A tyrosine on one of the target's helices, with a valine and an arginine a turn away, is the landmark of this site. The target is a DUF7344 domain-containing protein from Salinigranum (possibly just one domain of it), and the binder is a nanobody. All structures and outcomes here are predictions from modelling, and none has been checked at the bench.

Target sequence: MTNHTPTDAGTSLGPESLSRAFSALANTRRRQAIRYLGHHRSLSLATLADGVAERESDVPLREVDEGTVREVYLSLYHTHVPKLEDAGIVAYDQESDWITRRDTRRCELALSLVDSPPNPVGVE

Starting nanobody: QVQLVESGGGLVQPGRSLRLSCAASGYTVSSNVMAWYRQAPGKQRELVASIFVAGFTNYADSVKGRFTISRDNGKNTVYLQMNSLKPEDTAVYYCNVMNGNYWGQGTQVTVSS

In silico complex, binder last:
Amino acid sequence: MTNHTPTDAGTSLGPESLSRAFSALANTRRRQAIRYLGHHRSLSLATLADGVAERESDVPLREVDEGTVREVYLSLYHTHVPKLEDAGIVAYDQESDWITRRDTRRCELALSLVDSPPNPVGVE
Amino acid sequence: QVQLVESGGGLVQPGRSLRLSCAASGYTVSSNVMAWYRQAPGKQRELVASIFVAGFTNYADSVKGRFTISRDNGKNTVYLQMNSLKPEDTAVYYCNVMNGNYWGQGTQVTVSS
């Protein structure tokens, strides 16, 4: 059992904190969720799930199947939000369904490295 | 200008039913996640029910099986049917559009004998 609870991990930028961010962002749905939250934005987890489901389905939201949205919401609620909270990336209030992005620099750095493949033209 | 107007609250005895309405203007209820929240005195506001754009509905455990959220897109209105009301359901109920922090004024529901 570790005592590395994420009580203030979302406000620090150090080696362990950055490593936790990379681990938390190793999943495509979690990355999409963070991009949708934008810079320090907060919204309901329900609205975030709609946005993620629309992006994953690549059709307008009104055409997305109800079961798809349910699966995205439940996976965010039960799996992905807890992992993002443990890493200090988001704060989620279960009673209100509000989720807030807590880290700007750490997540931006991690996302840029994951989403920026080597420049094929530049490395030739 | 976005406005949300809740109505349908009141004083009722335990076991009775109420239907709340939320009339929206300034945006389209069918294009947004719509939700009902409630806040009892001295307590934090809590999510009661939500209806997603695709039609998925989600409920707090405390109301599941008793409350039903629905919408009428032609009237741009969201409803909360509250059956089998209990004293612990006493609160101000708020309609909300979760993408923009748009809140209604709230409607009081009081359940007491």

Numbering runs sequentially along each chain, not by an antibody scheme. That tyrosine is the target's Tyr73, and the binder's CDR2 lies against it. CDR1 reaches the target's Ala46 and Asp50, CDR3 meets its Ser44, Thr47 and Trp98, and the framework touches its Glu95 to Asp97. Each candidate is one mutation of the parent, meaning the best design so far.

## Candidate 1: position 98

We begin with leucine in place of the binder's Met98, a CDR3 residue resting against the target's Ser44. The mutation is predicted to make the nanobody bind far worse. Leucine only grazes the target's Ser44 and Thr47, and the binder's Asn101 loses touch with the target's Trp98. A branched side chain probably fits less well here than slender, flexible methionine.

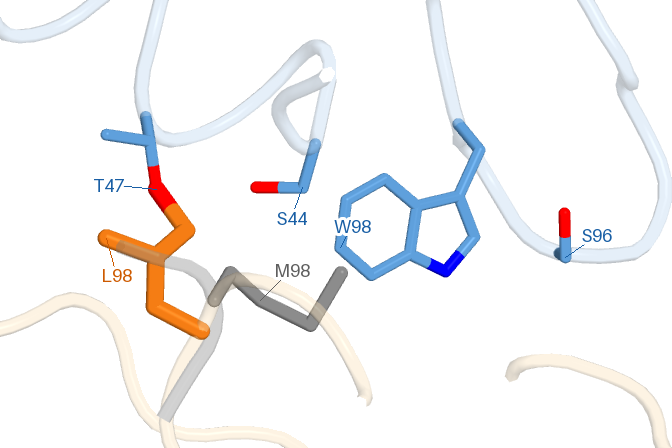
Leucine in place of Met98 near the target's Ser44, Thr47, Ser96 and Trp98, with the old side chain gray, the new one orange and target residues blue. In every panel, a dashed line is a polar contact in that particular model; the description keeps to bonds found in a majority of the models.

## Candidate 2: position 56

In CDR2, Phe56 lies against the target's Glu66, Arg70 and Tyr73. Carrying tyrosine in its place, the binder forms a predicted interaction that roughly matches the parent's. The ring keeps Arg70 and Tyr73 but not Glu66, and the hydroxyl seems to add nothing useful. The parent stays.

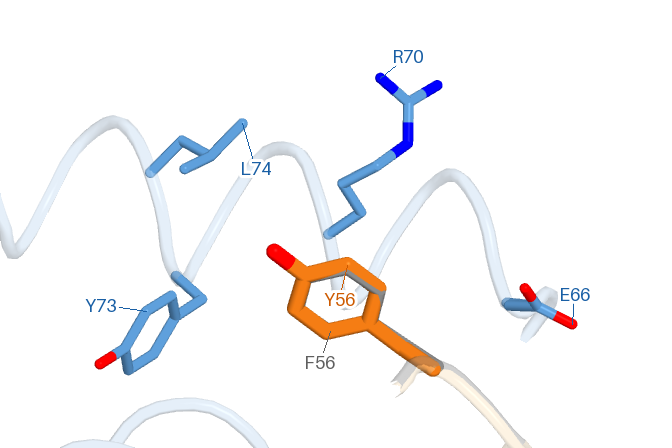
Tyrosine in place of Phe56, beside the target's Glu66, Arg70, Tyr73 and Leu74.

## Candidate 3: position 56

Serine in place of Phe56 removes the ring that meets the target's Arg70 and Tyr73. The predicted binding outlook is strongly negative. No reliable bound arrangement emerges, plausibly because serine is too small to cover either residue.

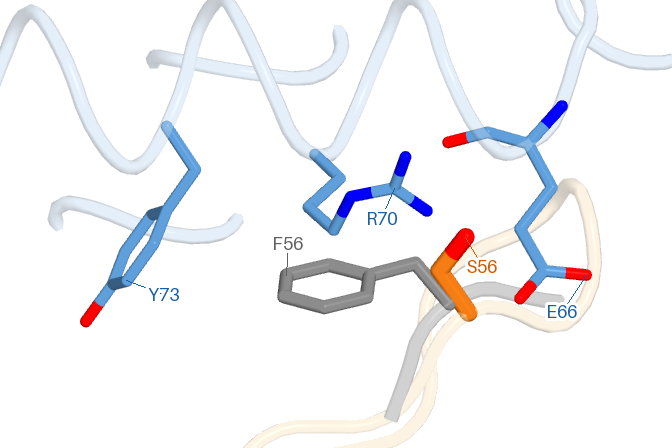
Serine in place of Phe56, overlaid on the parent's pose, with the target's Glu66, Arg70 and Tyr73.

## Candidate 4: position 56

Aspartate in place of Phe56 brings a negative charge to the spot by the target's Glu66, Arg70 and Tyr73. This is expected to make binding much worse, and the model cannot place the binder with confidence. Any attraction to Arg70 apparently fails to replace the ring, and Glu66 may repel the carboxylate.

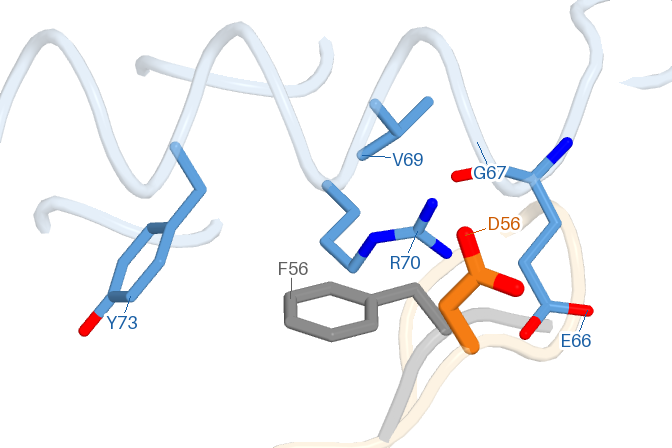
Aspartate in place of Phe56, overlaid on the parent's pose, with the target's Glu66, Val69, Arg70 and Tyr73.

## Candidate 5: position 56

Leucine in place of Phe56 offers the same three target residues a hydrophobic group without a ring. The modelled interaction is far weaker than the parent's, with no dependable docking. Hydrophobicity alone seems insufficient: arginine and tyrosine both associate well with flat aromatic faces, which leucine lacks.

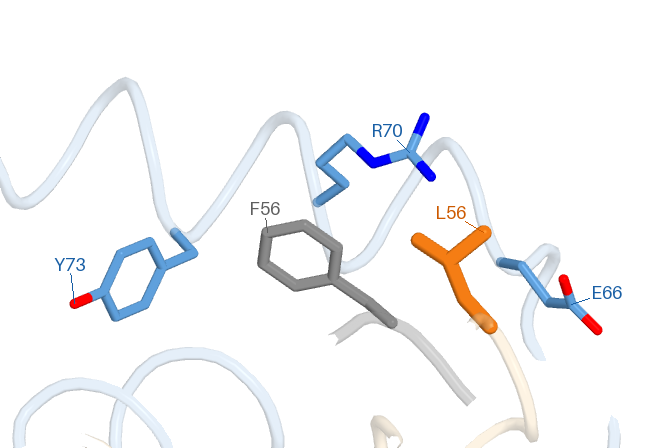
Leucine in place of Phe56, near the target's Glu66, Arg70 and Tyr73.

## Candidate 6: position 98

Next comes isoleucine in place of Met98, the binder residue against the target's Ser44. The computed outlook for binding is very poor, and the complex is left uncertain. Isoleucine branches even closer to the backbone than leucine, which supports the idea that this spot suits an unbranched chain.

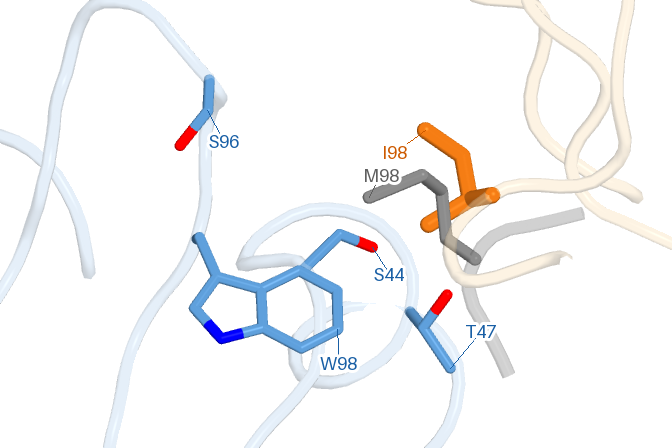
Isoleucine in place of Met98, near the target's Ser44, Thr47, Ser96 and Trp98.

## Candidate 7: position 52

The binder's Phe52, in CDR2, spans two target helices, touching Ala46 and Asp50 on one and Val69 and Tyr73 on the other. Proline in its place is predicted to make binding far worse. No convincing complex forms. Proline gives up the bridging ring and may also distort the loop.

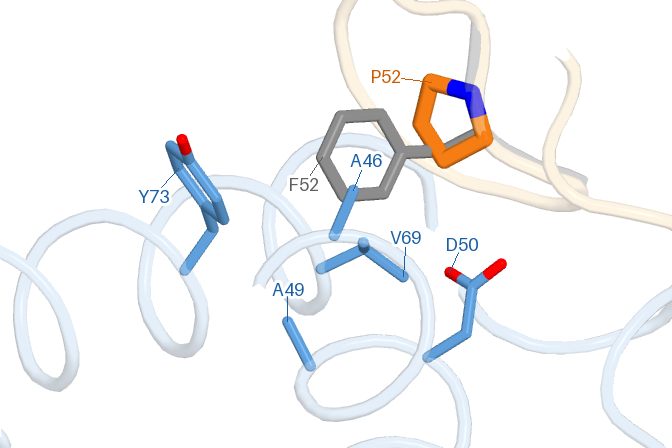
Proline in place of Phe52, overlaid on the parent's pose, with the target's Ala46, Asp50, Val69 and Tyr73.

## Candidate 8: position 33

In CDR1, Val33 sits against the target's Ala46 and Asp50. With arginine in its place, the predicted interaction is much weaker than the parent's. The binder's position becomes unreliable. A salt bridge to Asp50 looks attractive on paper, but arginine is probably too long for the space valine occupies.

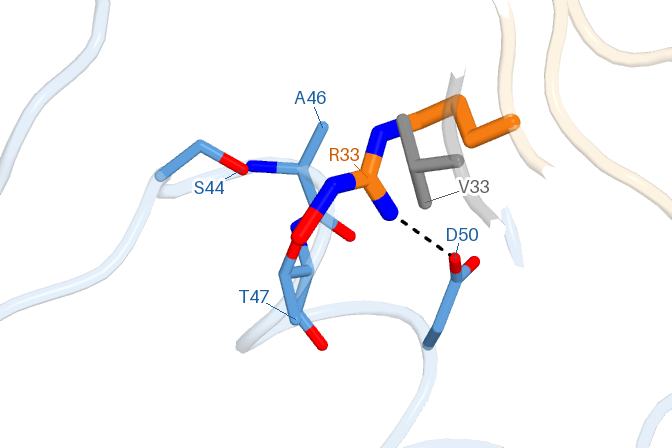
Arginine in place of Val33, near the target's Ser44, Ala46, Thr47 and Asp50.

## Candidate 9: position 33

Threonine in place of Val33 changes a methyl to a hydroxyl beside the target's Ala46 and Asp50. The predicted binding outlook is positive. Thr33 hydrogen-bonds to Asp50, although the Ala46 contact drops away. The likely advantage is a polar partner for the carboxylate with almost no change in shape. This candidate becomes the parent.

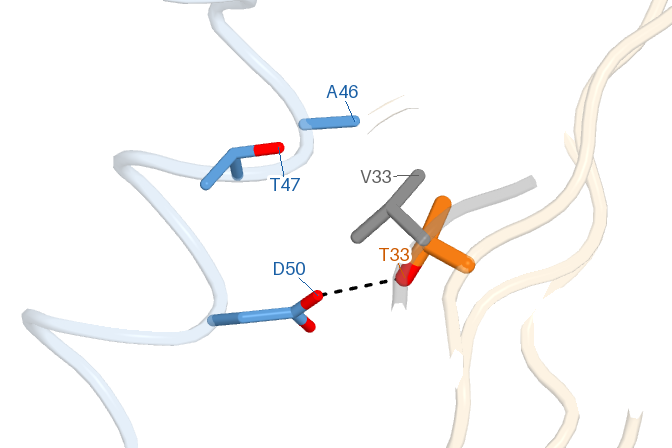
Threonine in place of Val33, with the target's Ala46, Thr47 and Asp50.

## Candidate 10: position 52

In the new parent, Phe52 touches the target's Ala46, Val69 and Tyr73. Tyrosine in its place is expected to make the nanobody bind far worse, and no trustworthy complex results. The ring survives, so the hydroxyl is the suspect, perhaps lacking room or a hydrogen-bond partner.

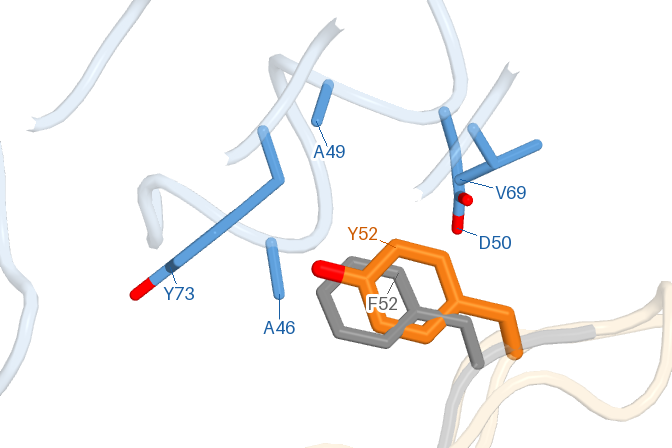
Tyrosine in place of Phe52, near the target's Ala46, Ala49, Asp50, Val69 and Tyr73.

## Candidate 11: position 52

Glutamine in place of Phe52 presents an amide to the target's Ala46, Val69 and Tyr73. The computed interaction falls well short of the parent's, and the docking is unresolved. A flexible polar chain is presumably a poor match for this largely nonpolar patch.

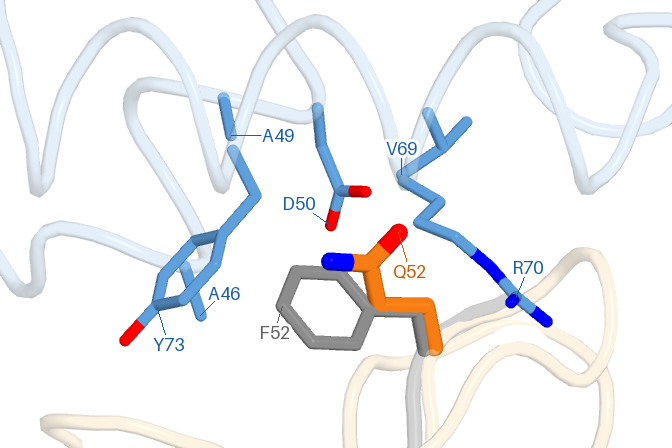
Glutamine in place of Phe52, overlaid on the parent's pose, with the target's Ala46, Asp50, Val69 and Tyr73.

## Candidate 12: position 53

Here we have leucine in place of Val53, a CDR2 residue touching the target's Leu61 and Arg62. The modelled binding outlook is strongly negative. Leucine keeps both contacts, so they don't explain the drop. Elsewhere, the binder's Leu47 gains contact with the target's Ser96, and the binder's Glu46 comes close to the target's like-charged Glu95. The larger side chain may shift the nanobody into that repulsion.

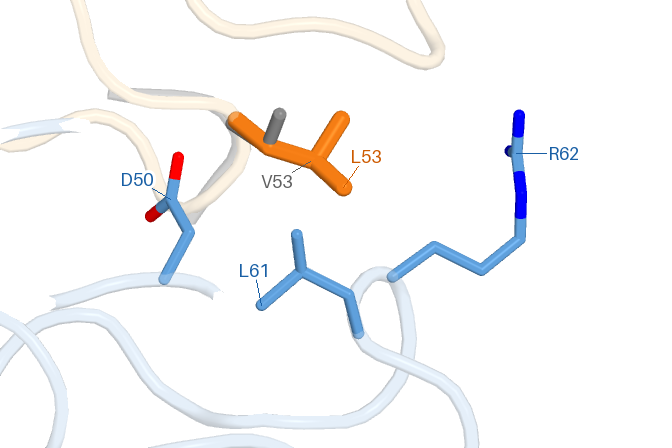
Leucine in place of Val53, with the target's Asp50, Leu61 and Arg62.

## Candidate 13: position 52

Leucine in place of Phe52 keeps a nonpolar group facing the target's Ala46, Val69 and Tyr73. It is predicted to make binding much worse. The model finds no settled way to dock it, perhaps because leucine lacks the reach and flatness to fill the gap between the helices.

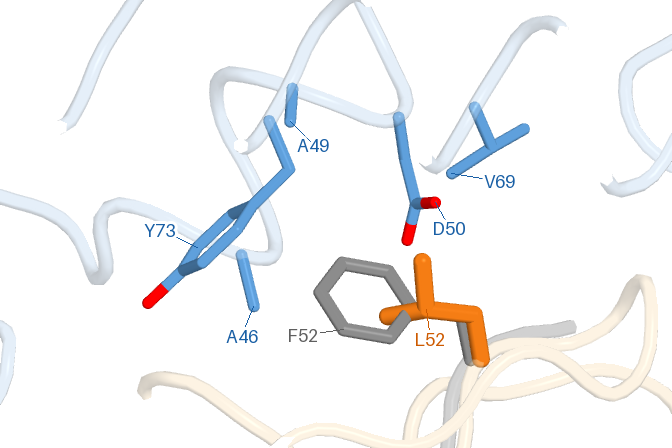
Leucine in place of Phe52, overlaid on the parent's pose, with the target's Ala46, Asp50, Val69 and Tyr73.

## Candidate 14: position 56

Tryptophan in place of Phe56 enlarges the ring facing the target's Glu66, Arg70 and Tyr73. Carrying it, the binder forms a stronger predicted interaction than the parent does. Trp56 lies against Arg70 and Tyr73, while the Glu66 contact goes, as does the hydrogen bond from the binder's Asn58 to Tyr73. The broader aromatic face probably more than compensates. This is now the parent, with Thr33 retained.

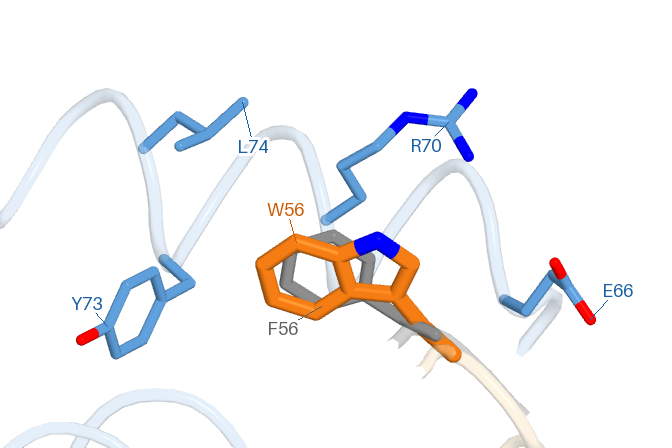
Tryptophan in place of Phe56, beside the target's Glu66, Arg70, Tyr73 and Leu74.

## Candidate 15: position 52

Leucine in place of Phe52 returns, this time alongside Trp56, with the phenylalanine still touching the target's Ala46, Val69 and Tyr73. The predicted outlook for binding is very unfavorable, again without a credible complex. A larger ring at 56 apparently cannot cover for losing this one.

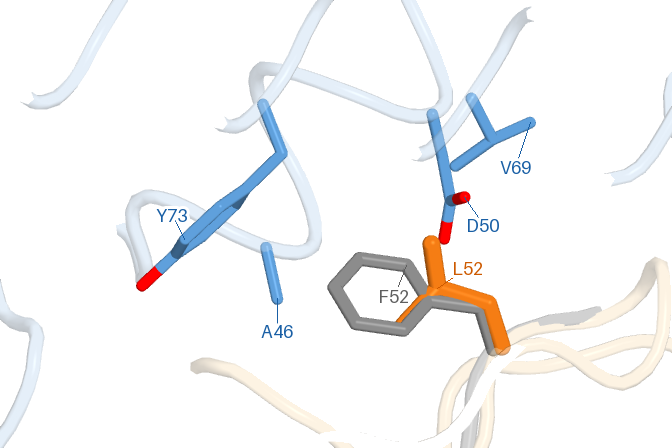
Leucine in place of Phe52, overlaid on the current parent's pose, with the target's Ala46, Asp50, Val69 and Tyr73.

## Candidate 16: position 52

Asparagine in place of Phe52 sets a short amide against those same target residues. This is computed to make the nanobody bind far worse, and its placement is uncertain. Being both small and polar, asparagine likely leaves the patch poorly covered.

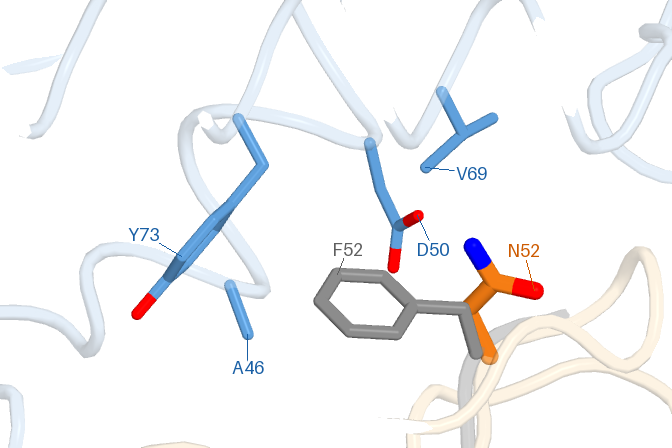
Asparagine in place of Phe52, overlaid on the parent's pose, with the target's Ala46, Asp50, Val69 and Tyr73.

## Candidate 17: position 101

The binder's Asn101, in CDR3, leans on the target's Trp98. With glutamine in its place, the predicted interaction is weaker than the parent's. Gln101 holds no lasting contact. The binder's Asn99 picks up the target's Leu43 but loses its backbone hydrogen bond to Thr47, and the binder's Tyr37 loses its hydrogen bond and contact with the target's Ser96. The extra methylene seems to unsettle this whole edge, and the parent stays.

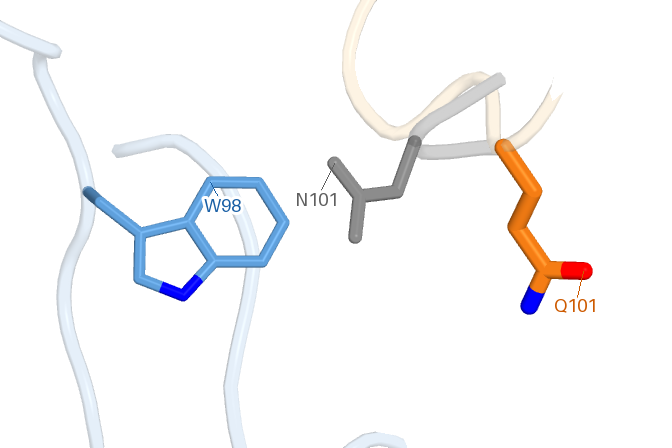
Glutamine in place of Asn101, with the target's Trp98.

## What this target wants

The best design is candidate 14, with threonine in place of Val33 and tryptophan in place of Phe56. It is predicted to bind better than the starting nanobody, through a confidently modelled interface.

Final nanobody: QVQLVESGGGLVQPGRSLRLSCAASGYTVSSNTMAWYRQAPGKQRELVASIFVAGWTNYADSVKGRFTISRDNGKNTVYLQMNSLKPEDTAVYYCNVMNGNYWGQGTQVTVSS

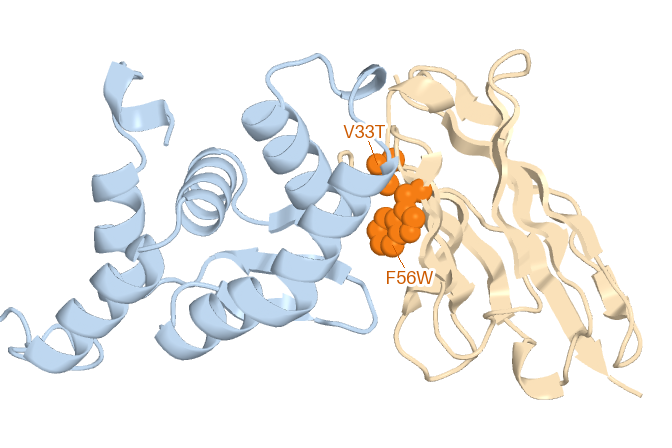
The final complex, target pale blue and binder pale orange, with the mutated side chains Thr33 and Trp56 as orange spheres.

The predictions favor two aromatic residues in CDR2. Binder position 52 wants phenylalanine against the target's Ala46, Val69 and Tyr73, and even tyrosine is a poor substitute. Position 56 wants a ring against the target's Arg70 and Tyr73, preferably tryptophan. At position 33, small, polar threonine suits the target's Asp50.

They also favor keeping the binder's Val53 by the target's Leu61 and Arg62, unbranched Met98 by its Ser44, and Asn101 by its Trp98. The binder's Tyr37, Leu47 and Asn99 supply hydrogen bonds involving the backbone, but were never varied. What the models advise against is losing either ring, putting arginine at 33, branching the side chain at 98, or lengthening those at 53 and 101.